Antibody Fv variants against a TF-B3 domain-containing protein

The surface this Fv covers, on a TF-B3 domain-containing protein from Saliceae, consists mostly of strands and loops. It offers a hydrophobic patch, exposed backbone and several charged side chains. Every structure and binding outcome here comes from computation, not experiment.

Target sequence: MEQVHLFTKKLKPTHISNALSVTTHALEAFPIPEGAHMMNFEAADATDNAWRFCLSTRLTGAYPKPVLLRSSWHRFVEQKGLAPEDRVVFFMERDGANDMIRVVLYYKD

Starting Fv: VH: QVQLVQSGAEVKKPGASVKVSCKGSGYTFKSSFMHWVRQAPGQRLEWIGEISPSQGQTKYNQKFKGRVTLTVDISASTAYMELSSLRSEDTAVYYCARFSLMFSNHIWGQGTLVTVSS VL: DVVMTQSPLSLPVTPGEPASISCRSSQSLSLGGLNNNLNWYLQKPGQSPQLLIYGASNRASGVPDRFSGSGSGTDFTLKISRVEAEDVGVYYCMQTLEIPFTFGQGTKVEIK

Predicted starting complex, target first:
């Protein structure tokens, strides 16, 4: 099984109350074409529970601003009890037969 | 090795309900959404809805909202679709399926024929 | 809902000859590179559907290389470089951009 890191975020208060901004580097796994601006994807948490997130970009000027939309992200925040300074890590698990995206949490405390 | 095995064919009268089961094996059942799709004779495939096994959260095609209920039994690795107030137009083969939005992890059950006739 | 339109709906073929199936969506399915929110399935006679192509152009495991998918935006194509007798059945495209997920009408491929 191969693991490919996508992004890591240390959560800020705005990530708890709103959308989760993601790095533009992570967008390479989720490129957004002209004319379209969102994509759903599935991830499993550390206990194998499935979650669906919506990746969106707002094409403002020359630069995209990728986020996981609040409508999908906030439910995850609430159920996991996430707070500022907690960390989330998204990575891809590749084993050919059962590829998936994994989300892992590191609570401050 | 990954399999979805569905319950057997059903014959129902109009107004009745049907509950189709779908047992998953060879993968971690709760880590994937379960989808339901039907195919009436001579018609295209039609998505009915999806359920998150771990959260029980459902989304339905609005065409079926109010008549369809999706549930899961995680300990039995089994998903269920119940369709109520059956009409002759509900005669179809009903499939459970595991879809992946990004990968090739797609598996369909063998299908369950539901016949609604008086 | 995203409307998926396939053509042709019926495709009689001679074994050994190429075949091509078109799928058009009512709105763009492309979110960039490798994930175009479009899958192709083959339903052989008497069987459940099986995945051929995911993300518009990626062959699923075990699918022969005579099958190829291409396209982006609203226009997608499935090609069979040399049709074999085992390729008969109904081919469907499916979009996964938004719920409800929707399928094309199907293209019945048969030997003439």

HC and LC mark the binder's heavy and light chains, and residues without a prefix belong to the target. Numbering runs sequentially along each chain, not by an antibody scheme. Each candidate is built on the best design so far, the incumbent, which is initially the starting Fv.

1. The edits are aspartate in place of HC Phe33, arginine in place of HC Phe103 and phenylalanine in place of LC Gly32. HC Phe33 contacts Glu42 and Ala50 through Arg52, HC Phe103 contacts Met92 and Asp99 through Ile101, and the glycine grazes Pro31 and Pro33. Predicted affinity falls sharply, and the incumbent stays. The variant cannot be placed reliably. Trading interface rings for charges is a plausible cause, though no edit is isolated.

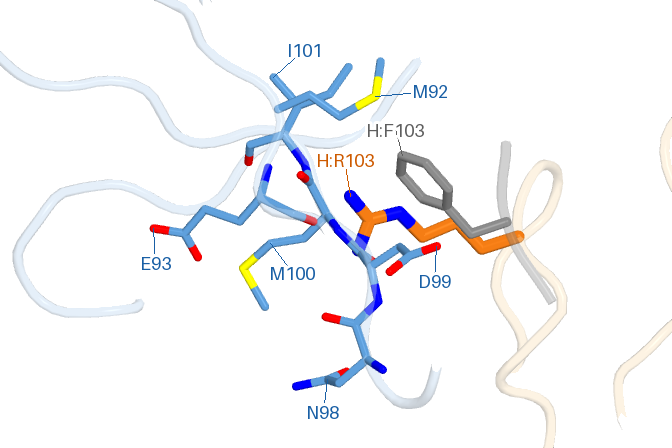
Arginine in place of HC Phe103, overlaid on the earlier pose near Met92 and Ile101, with the old side chain gray, the new orange and target residues blue. Each close-up shows one of several predicted models, with close polar atoms joined by dashes; the text follows the consensus of the predictions, so the two can differ.

2. This candidate has leucine in place of LC Asn58, a CDR-L2 residue with no persistent target contact. By the model's reckoning, it binds about as well as the incumbent, which stays. The leucine reaches Pro31, but LC Leu31 leaves Pro33 and HC Leu101 leaves Phe41, perhaps cancelling the benefit.

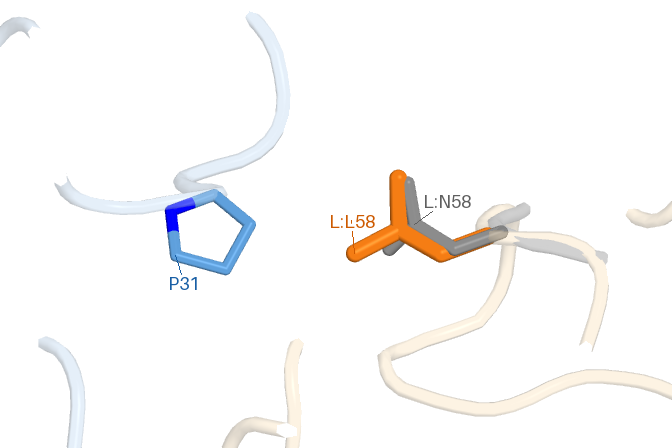
Leucine in place of LC Asn58, beside Pro31.

3. Here asparagine goes in place of HC Gln55, glycine in place of HC Met102 and isoleucine in place of LC Leu31. The glutamine engages Trp51 and the Ala50 backbone, the methionine lies against Phe30, Phe41 and Ile101, and the leucine meets Pro33. With these edits, the incumbent is expected to remain by far the better binder. No dependable pose emerges. Stripping the methionine from its hydrophobic patch is a reasonable but unproven explanation.

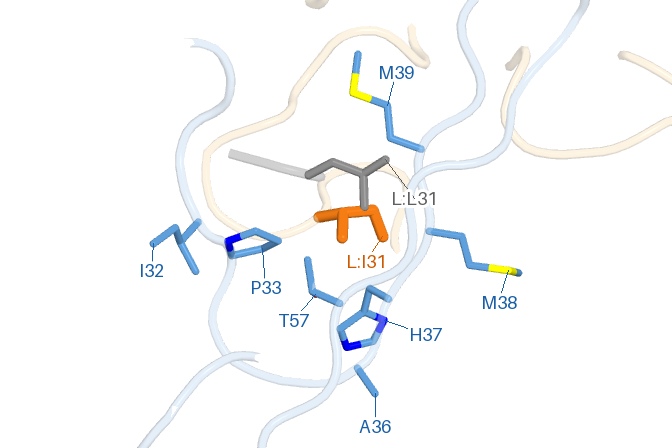
Isoleucine in place of LC Leu31, near Pro33 and Ala36.

4. Isoleucine in place of LC Leu31, the CDR-L1 contact with Pro33, now comes alone. The computed result is parity with the incumbent, which stays. The isoleucine rests on Ala36 instead, suggesting that this edit alone does not account for candidate 3.

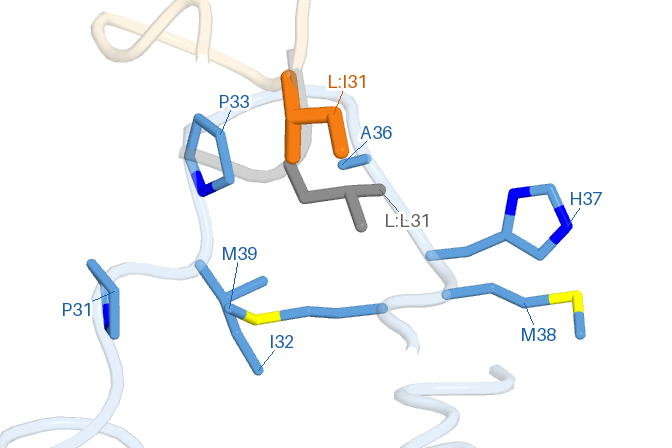
Isoleucine in place of LC Leu31, with Pro33, Ala36 and Met38.

5. Next is threonine in place of HC Ser32, which brushes Ala50 from CDR-H1. Introducing it leaves predicted affinity essentially unchanged, and it is not kept. Threonine also only brushes Ala50, so its extra methyl seems to add little.

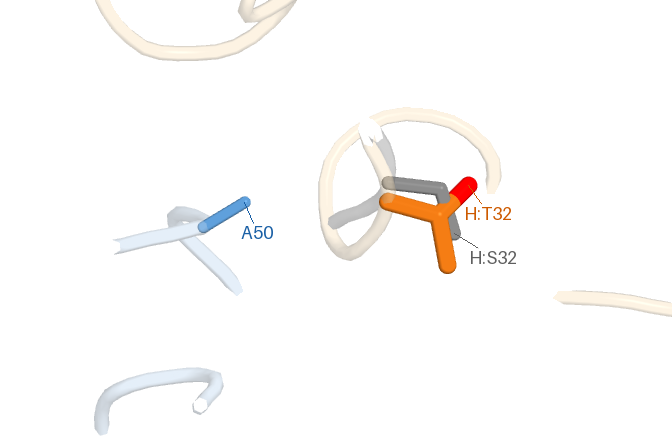
Threonine in place of HC Ser32, beside Ala50.

6. Asparagine goes in place of LC Gly32, which skims Pro31 and Pro33. This edit leaves modelled affinity about as is, and is dropped. The asparagine grazes Met38 and the pose shifts. LC Gly33 gains a backbone hydrogen bond with His37 while HC Lys30 loses its bond with Ala50, part of an apparently even trade.

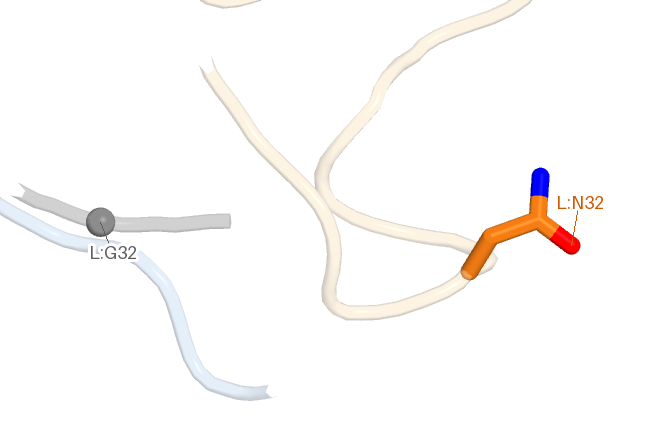
Asparagine in place of LC Gly32, with the old binder overlaid on the new pose.

7. This candidate has asparagine in place of HC Ser52, a CDR-H2 residue in marginal contact with Ala50. By the model's reckoning, it is a far stronger binder, and it becomes the incumbent. The amide hydrogen-bonds to the Ala50 backbone, probably spanning a gap too wide for serine. Elsewhere, the HC Gly26 backbone gains a bond to Asn98, while some contacts lapse, including the backbone bond between HC Lys30 and Ala50.

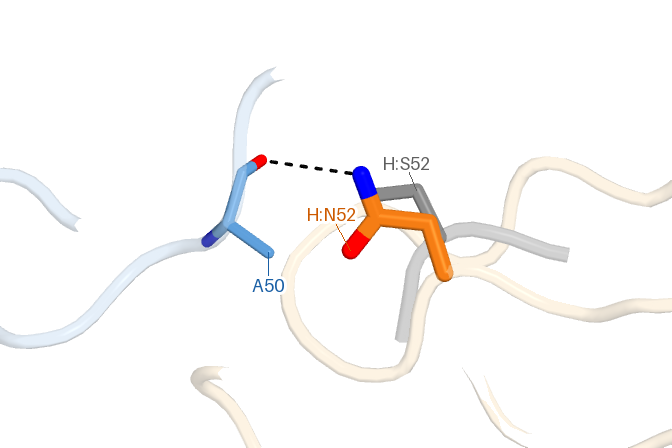
Asparagine in place of HC Ser52, beside Ala50.

8. The edits are glycine in place of LC Asn35, leucine in place of LC Asn36 and tryptophan in place of LC Phe101. Only LC Asn35 has a steady target contact, currently Pro33. The incumbent is predicted to be outperformed, and all three edits carry forward. LC Gly35 bonds backbone to backbone with Met38, as does LC Gly33 with His37. The leucine grazes Pro33, and the CDR-L3 tryptophan makes no lasting contact. Glycine's flexibility may let CDR-L1 align with the target's backbone, but the credit belongs to the set.

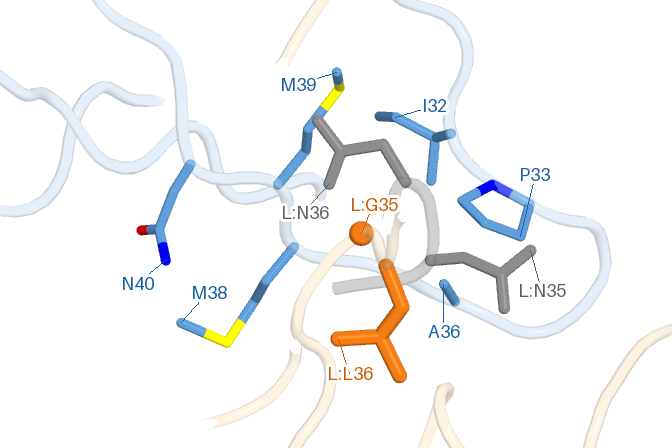
Glycine in place of LC Asn35 and leucine in place of LC Asn36, near Pro33, Met38 and Met39.

9. Serine goes in place of HC Gln55, which bonds to the Ala50 backbone and leans on Trp51. After this edit, the binder shows computed parity with the incumbent, which stays. Serine holds neither contact, so they apparently contribute little.

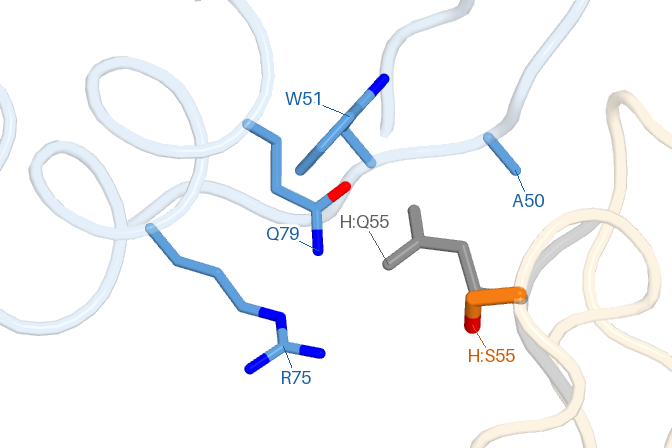
Serine in place of HC Gln55, near Ala50 and Trp51.

10. Next is tyrosine in place of HC Phe103, the CDR-H3 ring against Met92, Asp99, Met100 and Ile101. Introducing it decreases predicted affinity, so phenylalanine stays. Tyrosine keeps Met92 and Asp99 but loses Met100 and Ile101. Accommodating the hydroxyl probably unseats the ring.

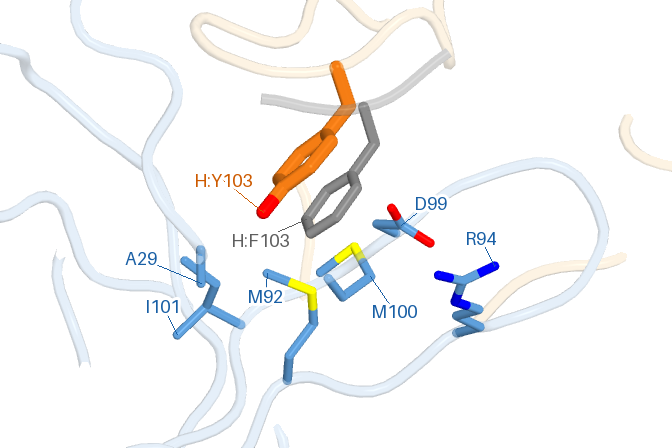
Tyrosine in place of HC Phe103, with Met92, Asp99 and Ile101.

11. Histidine goes in place of HC Phe103, at the same site between Met92 and Ile101. This edit greatly weakens modelled affinity and is dropped. Histidine retains only Asp99, bonding to its backbone, and HC Asn105 loses its packing against Asn98 and Asp99. A hydrogen bond seems poor compensation for a larger nonpolar ring.

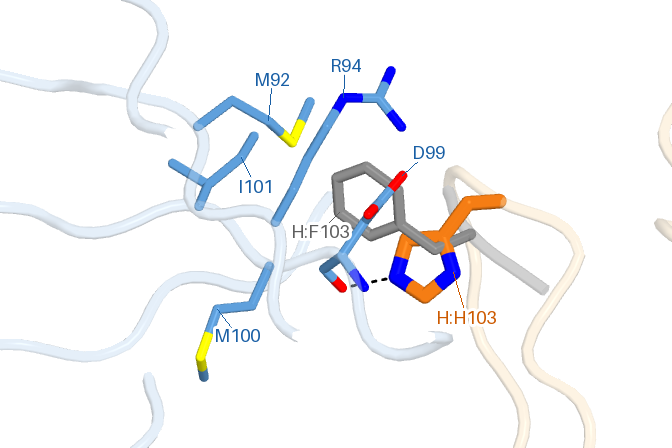
Histidine in place of HC Phe103, with Met92, Asp99 and Ile101.

12. Leucine in place of LC Asn58, which still lacks a steady contact, is tried on the current incumbent. By the model's reckoning, this variant is the stronger binder, and it takes over. Leucine meets Pro31 as in candidate 2, but now nothing is lost elsewhere, which may be why the same hydrophobic contact pays off.

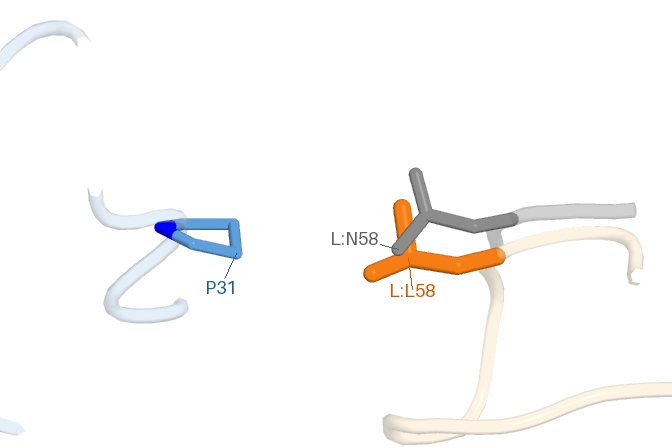
Leucine in place of LC Asn58, beside Pro31.

13. Methionine goes in place of HC Asn52, which bonds to the Ala50 backbone. The incumbent is expected to be the better binder, and stays. Methionine touches Ala50 but cannot donate that bond. HC Ser54 and HC Gln55 also lose their bonds to Ala50, and HC Lys30 its bond to Asn49, suggesting that asparagine supports a wider polar network.

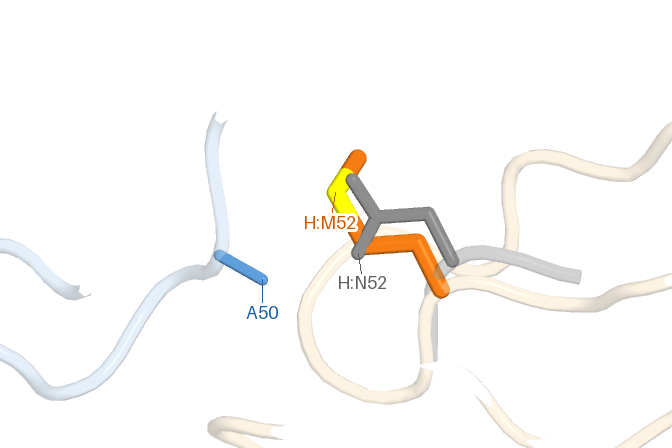
Methionine in place of HC Asn52, beside Ala50.

14. This candidate has glutamate in place of HC Gln55, which by now engages Arg75 as well as Ala50 and Trp51. The prediction is parity in affinity, so glutamine stays. Glutamate bonds to Gln79 instead, another sign of a tolerant position.

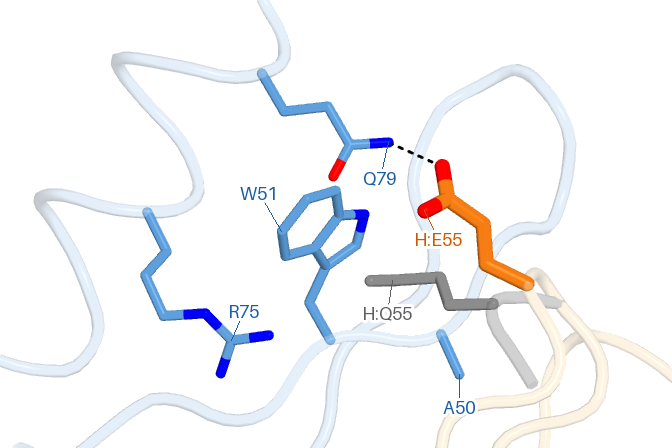
Glutamate in place of HC Gln55, near Trp51, Arg75 and Gln79.

15. The edits are asparagine in place of HC Gln55, glycine in place of HC Met102 and asparagine in place of LC Leu36. The glutamine contacts Ala50, Trp51 and Arg75; the methionine Phe30, Met39, Phe41 and Ile101; and the leucine Pro33 and Met39. Introducing them decreases predicted affinity steeply, and none is kept. HC Asn55 has no steady partner, HC Gly102 only skims the surface, and LC Asn36 touches Met39 and bonds to the Asn40 backbone. Since HC position 55 tolerates other edits, lost hydrophobic packing is the likelier cause, though it is not isolated.

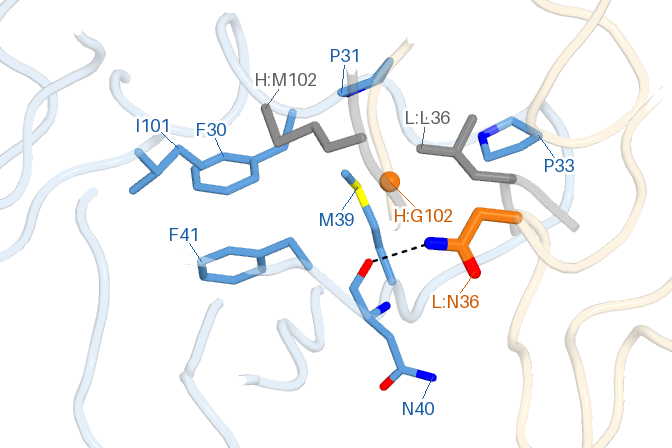
Glycine in place of HC Met102 and asparagine in place of LC Leu36, near Phe30, Met39 and Phe41.

16. Here glutamate goes in place of HC Phe33, phenylalanine in place of HC Ser54 and glutamine in place of HC Arg98. The old ring covers Glu42, Ala50 and Arg52, the serine engages Asn49 and Ala50, and the arginine bonds to Ala97 and Asn98. The set weakens computed affinity severely and is dropped. Without a trustworthy pose, contacts cannot explain this, though a carboxylate near Glu42 and added bulk near Asn49 are both suspects.

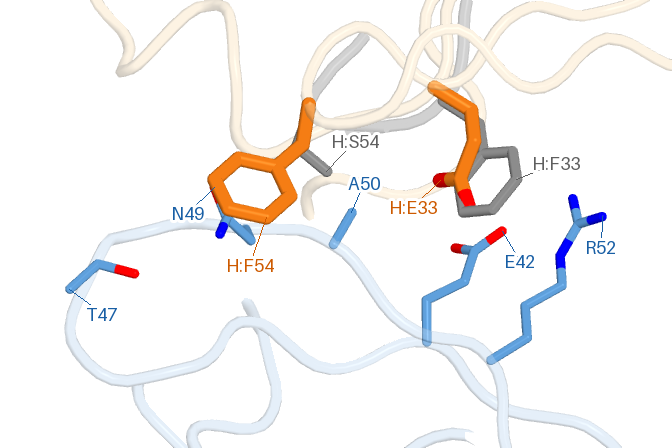
Glutamate in place of HC Phe33 and phenylalanine in place of HC Ser54, overlaid on the earlier pose near Glu42, Asn49 and Arg52.

17. Tyrosine in place of HC Phe103, still against Met92 and Asp99 through Ile101, is tried with LC Leu58 present. By the model's reckoning, it is a weaker binder than the incumbent, which stays. This time tyrosine bonds to the Glu42 backbone and keeps only Met100 of the old partners. Again the hydroxyl appears to cost packing.

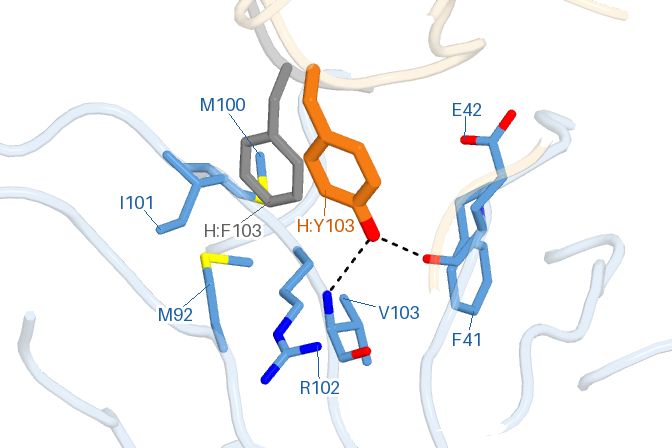
Tyrosine in place of HC Phe103, with Glu42, Met92 and Met100.

18. The edits are aspartate in place of HC Asn105 and tyrosine in place of both LC Leu34 and LC Leu58. The asparagine engages Asn98 and Asp99, LC Leu34 lies on Met38 and Met39, and LC Leu58 on Pro31. The incumbent is predicted to remain the better binder. Aspartate keeps the bond to the Asp99 backbone but brings like charges together, and both tyrosines make only glancing contact. Repulsion, looser packing or both could be responsible.

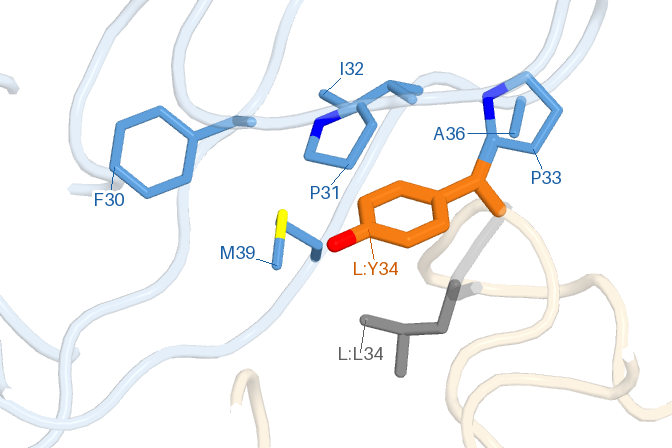
Tyrosine in place of LC Leu34, near Ala36 and Met39, with the old binder overlaid on the new pose.

The best design overall is candidate 12, predicted to bind far more strongly than the start, with a confidently modelled interface. It carries HC Asn52, LC Gly35, LC Leu36, LC Leu58 and LC Trp101.

Final Fv: VH: QVQLVQSGAEVKKPGASVKVSCKGSGYTFKSSFMHWVRQAPGQRLEWIGEINPSQGQTKYNQKFKGRVTLTVDISASTAYMELSSLRSEDTAVYYCARFSLMFSNHIWGQGTLVTVSS VL: DVVMTQSPLSLPVTPGEPASISCRSSQSLSLGGLGLNLNWYLQKPGQSPQLLIYGASLRASGVPDRFSGSGSGTDFTLKISRVEAEDVGVYYCMQTLEIPWTFGQGTKVEIK

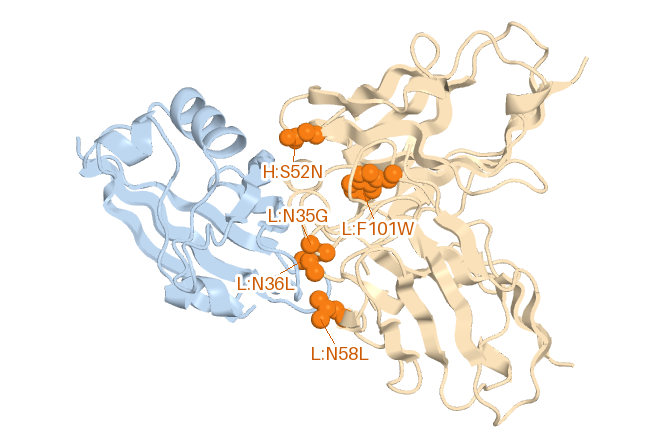
The whole final complex, with the target pale blue, the binder pale orange and side chains that differ from the start as orange spheres.

The predictions favor a hydrophobic CDR-H3, with phenylalanine at HC 103 against Met92 and Ile101. They also favor asparagine at HC 52, a hydrogen-bond donor long enough to reach the Ala50 backbone. Grouped edits suggest, less firmly, keeping HC Met102 against Phe30 and Phe41, HC Phe33 over Glu42 and Arg52, and a CDR-L1 whose glycines pair with the target's backbone while its leucines cover Met39. Leucine at LC 58 helps at Pro31 when the other contacts hold, and HC 55 accepts serine or glutamate. The predictions argue against polar rings at HC 103, methionine at HC 52, and combinations that strip hydrophobic contacts or put acidic side chains beside Glu42 or Asp99.